Designing a minibinder against UPF0102 protein PB2503_02947

The target was UPF0102 protein PB2503_02947 from Parvularcula bermudensis.

Target sequence: MAGSDVSARQSAKRQSAEYLAAERLGRRAERRAALFLQLKGYAIRDRRVRTPRGEIDLIVTKGSTLAFIEVKARTSADALQDPATLVPPQNWARIAAASAIWRARASLMPKIVRFDLILVRRGIPCHVKDAYRPDAPTGRDGAGLF

Starting binder sequence: DDRRDIFRALLLLFFVRMARNEDVDDDELYRRVYEFYRRARRLSRDEFRRLADEYDPDEYRRARRMLR

Co-folded model of the target and the binder:
Amino acid sequence: MAGSDVSARQSAKRQSAEYLAAERLGRRAERRAALFLQLKGYAIRDRRVRTPRGEIDLIVTKGSTLAFIEVKARTSADALQDPATLVPPQNWARIAAASAIWRARASLMPKIVRFDLILVRRGIPCHVKDAYRPDAPTGRDGAGLF
Amino acid sequence: DDRRDIFRALLLLFFVRMARNEDVDDDELYRRVYEFYRRARRLSRDEFRRLADEYDPDEYRRARRMLR
């Protein structure tokens, strides 16, 4: 029992430090994604939106398009990983449900609604438009030509 | 119209250069990008062309693709 208590405390300490590091990485990636989107001509409507159905990292508009943005940060250069698989379908479902709640309170009349991914690798954003479409096939063409 | 497209590409190139610099934190990154934006938007046509000529054409083409 004493050995398992020490091991559990050491594991909890490592997990806490890893959580804080991941939180910092995620916040930096979100700030960079927002600036990147603004440079592309998007207006930031909301950030880190919490709803009973889930959280949305960024909400942006450009013209008649309203886009709900998921931001993923990566520290490794895994070039073989398909960006379209970085967000599980159940996570997109939560984002979509949260988006409906947000839209019910907004006074916007967009012609296009998108769910996009911004993948930030080594601090550089890559914009994957239309990363989630309920009727779209998987393996979408990535936008990153970095 | 061409100037607007070139301007956005140069902004993006400048952003990428600053983002790659590990010695530049995010507050400094945003400040430098904003300063570049303010300076570049006020340039004359000739001054702007000279600024754009300082950039590698291959980097410029890559930045244009990122903006799409």

All structures and outcomes described here are computed predictions, and none was checked by experiment.

1. Following L12Y/D26Q/Y30K, the complex showed greatly impaired predicted binding. In the starting binder, Leu12 lay against target Phe36, Asp26 formed salt bridges with target Arg28 and Arg32, and Tyr30 rested on target Arg31 and Leu35. The candidate could not be placed reliably. Removing an acid and adding a base beside these arginines probably cost electrostatic attraction, although no single substitution could be blamed.

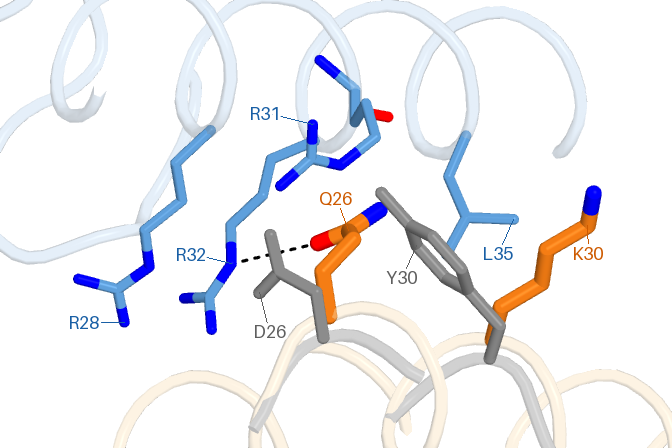
D26Q and Y30K near target Arg28, Arg31, Arg32 and Leu35, with old side chains gray, new ones orange and target residues blue. The close-ups each come from a single predicted structure, whose polar contacts are dashed; the text goes by what most predictions agree on, which may be fewer bonds.

2. The R8L candidate was predicted to perform worse than the working design, still the starting sequence. Binder Arg8 had donated a hydrogen bond to the backbone of target Lys40, while sitting near the like charge of target Lys62. Leucine's side chain cannot supply that bond, which may have mattered more than relieving the repulsion, but the new binding geometry was uncertain.

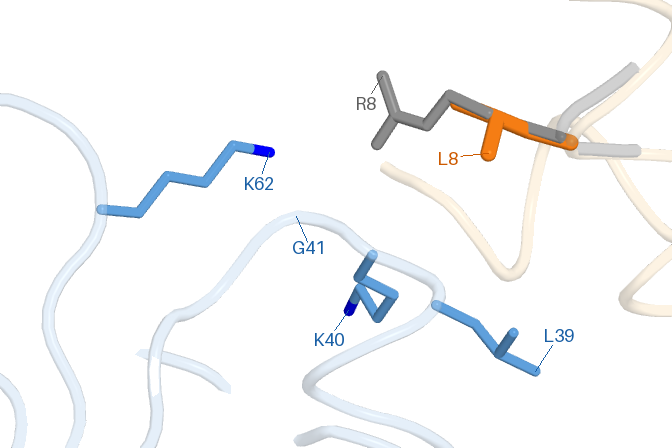
R8L beside target Leu39, Lys40, Gly41 and Lys62.

3. The predicted outcome for F15L/D27V/R65M was a large loss. Binder Phe15 had nestled among target Leu35, Phe36, Leu39 and Pro125, and binder Asp27 had paired with target Arg31. Binder Arg65 had no consistent partner. No dependable arrangement emerged for the candidate; shrinking the hydrophobic anchor and removing the salt bridge were both plausible causes.

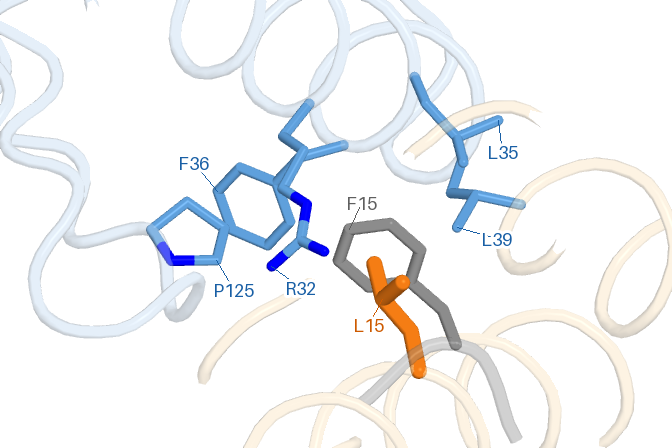
F15L among target Arg32, Leu35, Phe36, Leu39 and Pro125.

4. The M66Y substitution hurt predicted binding. Met66, in the binder's fourth helix, had leaned against target Phe36. A rigid ring may have fitted there less readily than flexible methionine, though the modelled complex was too uncertain to show a clash.

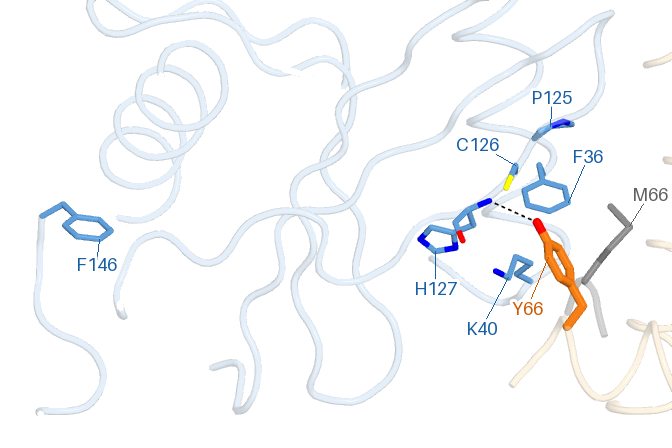
M66Y with target Phe36, Lys40, Pro125, Cys126, His127 and Phe146.

5. With R8M/F15W/L67E, modelled binding deteriorated sharply, and the binder's position was unresolved. The substitutions removed the side chain that hydrogen-bonded to the backbone of target Lys40, enlarged the ring facing target Leu35 and Phe36, and put a charge where binder Leu67 had lain along that same lysine. Any of these could have contributed.

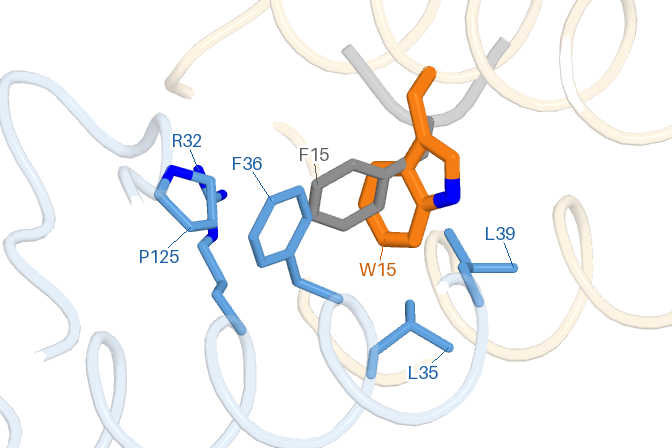
F15W, overlaid on the earlier design's pose, with target Arg32, Leu35, Phe36, Leu39 and Pro125.

6. In the predictions, R20W fared far worse than the working design. Arg20, in the binder's first helix, had rested against target Ile124. Arginine can lay its hydrocarbon stem on such a residue while keeping its charged tip in water. Tryptophan lacks that combination, a possible reason why no convincing complex was obtained.

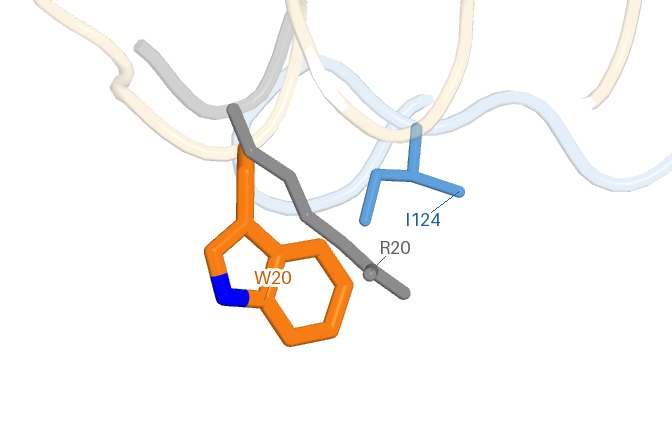
R20W next to target Ile124.

7. For Y30E, the computed result was a gain in binding. Binder Tyr30 had contacted target Arg31 and Leu35 and hydrogen-bonded to the arginine's backbone. Glutamate instead formed a salt bridge with Arg31, and binder Val33 gained contact with target Leu39. A complementary charge apparently suited this basic patch better than a ring, consistent with the poor showing of the Lys30-containing candidate. Y30E was carried into the working design.

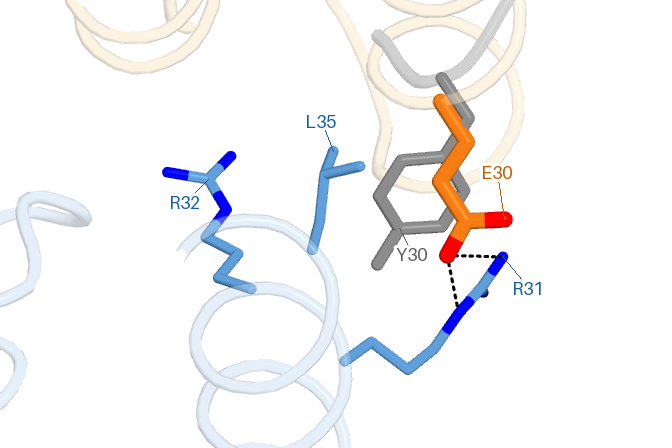
Y30E facing target Arg31, Arg32 and Leu35.

8. The V16L/A19V/L67V combination helped predicted binding. Binder Val16 had grazed target Ile124, whereas Leu16 brushed target Phe36. Binder Ala19 had made a backbone hydrogen bond to target Arg32; Val19 lay against target Ile124, and the backbone of binder Val24 now bonded to Arg32. At the binder's C-terminus, Leu67 had rested on target Lys40, while Val67 and Arg68 made backbone hydrogen bonds to target Lys62. Binder Met66 lost its contacts with target Phe36 and Lys40, and binder Arg8 was no longer close to target Lys62. The benefit could not be assigned to any one substitution, and all three joined the working design.

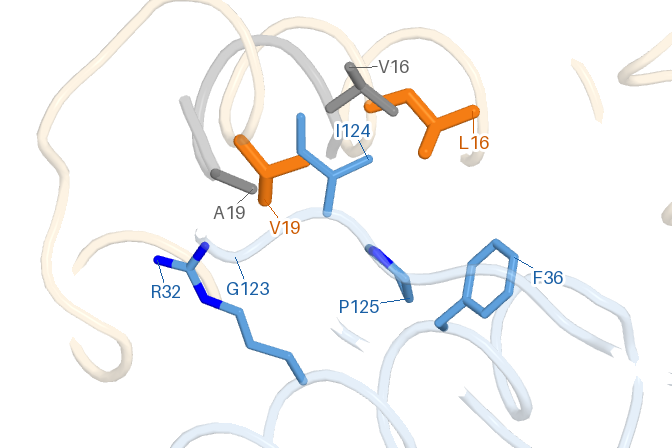
A19V and V16L near target Arg32, Phe36, Gly123, Ile124 and Pro125.

9. Following R20L, the complex showed severely weakened predicted binding. Binder Leu20 touched target Ile124 just as arginine had, so the contacts did not explain the result. Since tryptophan had also fared badly here, arginine's charge or flexible reach seemed to matter beyond simple hydrophobic contact.

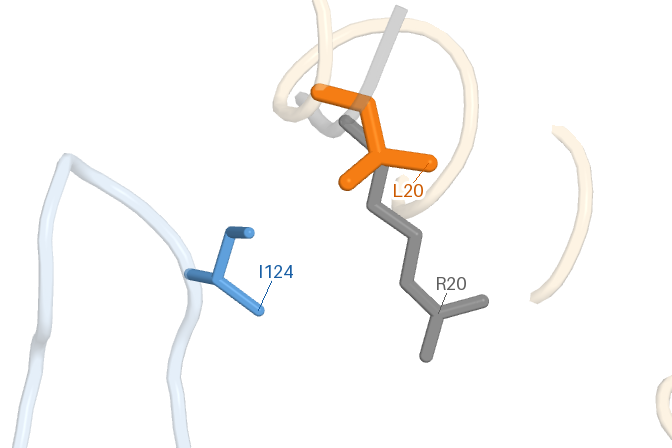
R20L beside target Ile124.

10. The F15M candidate performed far below the working design in predicted binding. Binder Met15 still met target Leu35, Phe36 and Leu39 and also touched target Arg32, but no longer reached target Pro125. Binder Val19 and Asp26 picked up contacts with target Gly123 and Arg28, respectively, while binder Arg68 lost its backbone bond to target Lys62. Together with the leucine and tryptophan candidates, this single substitution suggested that the site needed the particular size and flat shape of phenylalanine.

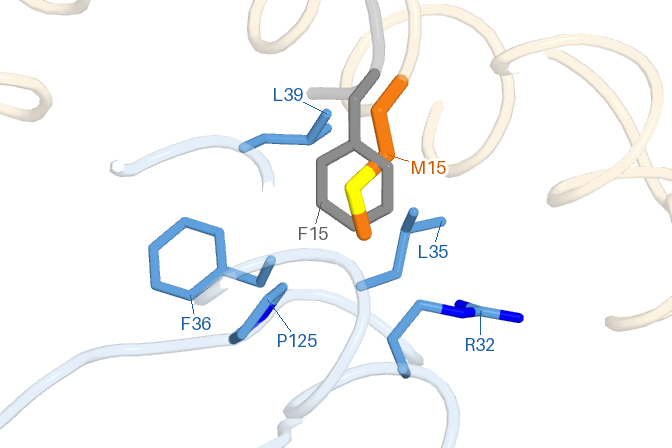
F15M among target Arg32, Leu35, Phe36, Leu39 and Pro125.

11. Relative to the working design, L12Q/L16N/E30R amounted to a heavy predicted loss, with no well-defined binding mode. Binder Leu12 had covered target Phe36 and Lys40, with binder Leu16 at the fringe of Phe36. Polar amides would cover that ring poorly, and arginine at binder position 30 would turn attraction to target Arg31 into repulsion. These likely penalties could not be separated.

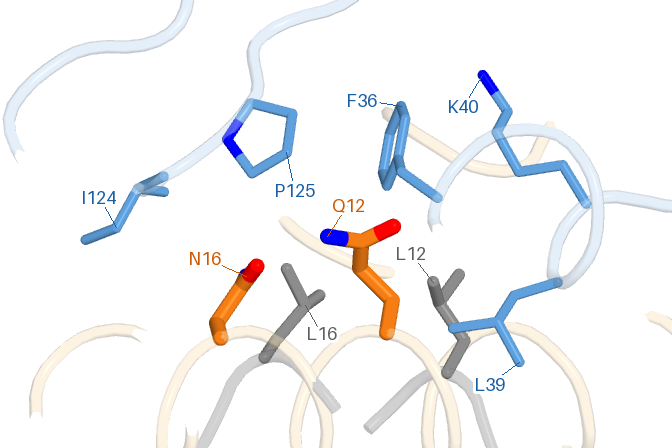
L12Q and L16N near target Phe36, Leu39, Lys40, Ile124 and Pro125.

12. The V33M substitution was about neutral for predicted binding. Valine and methionine at this position in the binder's second helix both contacted target Leu39. The longer side chain found no additional partner, and the working design kept valine.

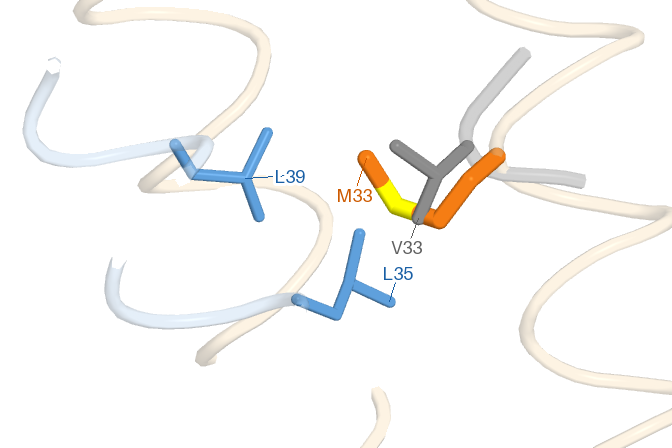
V33M with target Leu35 and Leu39.

13. After L12W, computed binding fell steeply. Binder Leu12 had fitted against target Phe36 and Lys40, but the tryptophan candidate had no trustworthy placement. Tyrosine and glutamine at this position had also appeared in much poorer candidates, albeit with other substitutions. The simplest inference was a preference for a nonpolar side chain of moderate size.

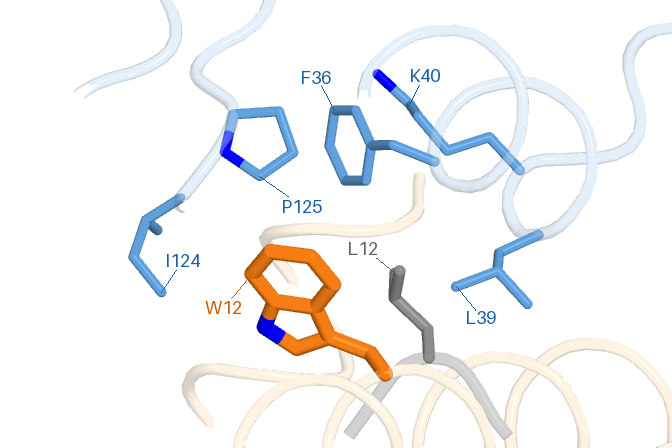
L12W near target Phe36, Leu39, Lys40, Ile124 and Pro125.

14. Against the target, D26N was predicted to outperform the working design. Binder Asp26 had formed salt bridges with target Arg28 and Arg32. Asparagine gave these up but hydrogen-bonded to Arg32 and to the backbone of Arg28, and lay against target Arg31. Its amide can both donate and accept hydrogen bonds, which perhaps counted for more than charge, especially with binder Asp27 and Glu30 already nearby. The longer amide of glutamine, tried only alongside other substitutions, had not been fairly assessed. D26N entered the working design.

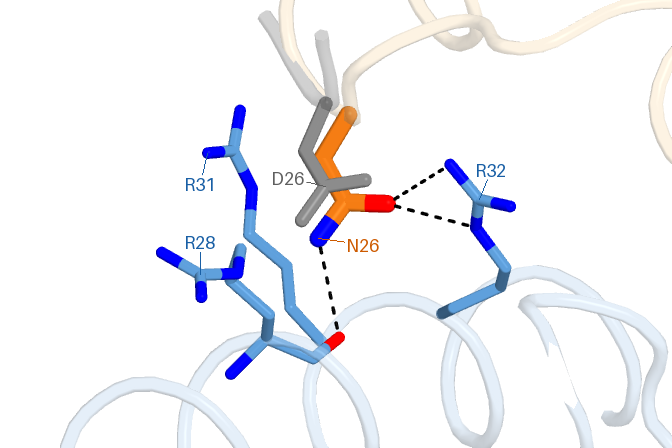
D26N among target Arg28, Arg31 and Arg32.

15. The predicted outcome for R68N was essentially a draw. The binder's terminal residue hydrogen-bonded to target Lys62 through its backbone both before and after, which probably made the side chain unimportant. Arg68 was retained.

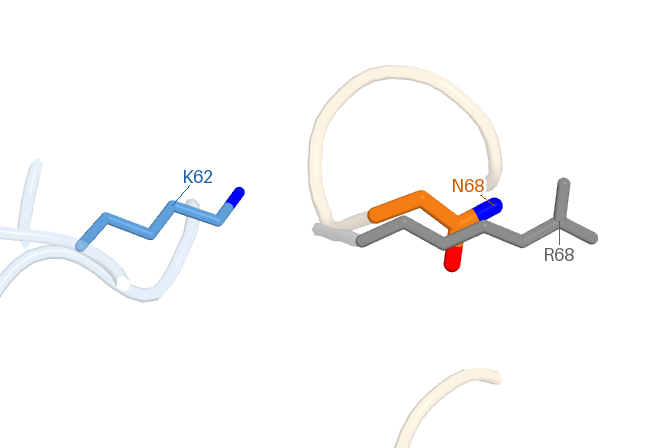
R68N beside target Lys62.

16. The V19R/N26W/V67Y combination badly hurt predicted binding and left the complex ill-defined. Binder Val19, which by now rested on target Arg32, became a like charge beside it. Tryptophan removed the hydrogen-bonding amide of binder Asn26, and tyrosine added bulk where binder Val67 had only skimmed target Leu39, Lys40 and Lys62. Repulsion, lost hydrogen bonds and crowding were all possible explanations.

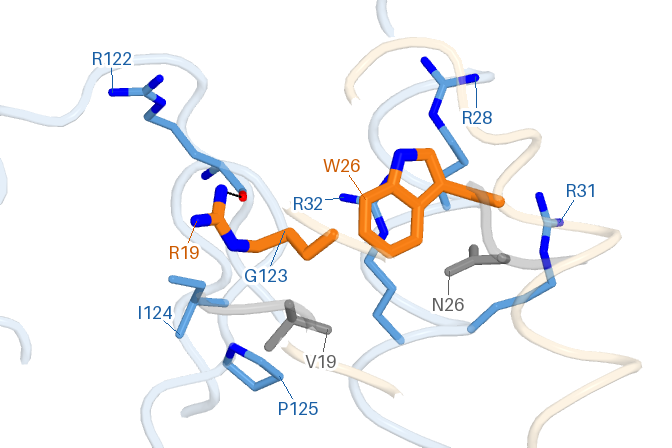
N26W and V19R near target Arg28, Arg31, Arg32, Arg122, Gly123, Ile124 and Pro125.

The best design overall was the one obtained in candidate 14, carrying V16L/A19V/D26N/Y30E/L67V. It was predicted to bind far better than the starting design, and its interface was modelled with confidence.

Final binder sequence: DDRRDIFRALLLLFFLRMVRNEDVDNDELERRVYEFYRRARRLSRDEFRRLADEYDPDEYRRARRMVR

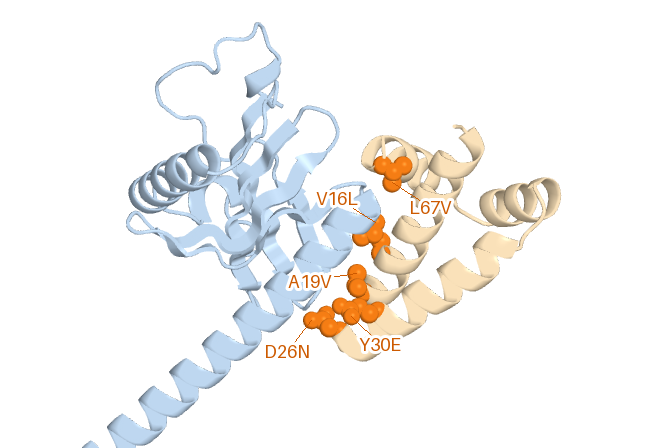
The whole final complex, with the target pale blue, the binder pale orange and side chains that differ from the start shown as orange spheres.

The predictions favored a binder that covered the target's hydrophobic patch of Leu35, Phe36, Leu39 and Pro125 with closely fitting side chains. Binder Phe15 was the centerpiece, flanked by Leu11, Leu12, Leu16 and Leu29, with either valine or methionine at position 33. At the margins, binder Val19 met target Arg32, and arginine was preferred at binder position 20, against target Ile124.

Along target Arg28, Arg31 and Arg32, the predictions favored acids at binder positions 27 and 30 and a short, neutral amide at 26, supported by a backbone hydrogen bond from Val24. The binder's C-terminus held target Lys62 through backbone bonds, and position 68 accepted arginine or asparagine.

The substitutions to avoid, on these predictions, were bulky aromatics at binder positions 12 and 66, hydrophobic replacements for Arg8 or Arg20, and departures from Phe15. Positive charge at binder positions 19 and 30, facing the target's arginines, also appeared unfavorable, although that evidence came only from combined substitutions.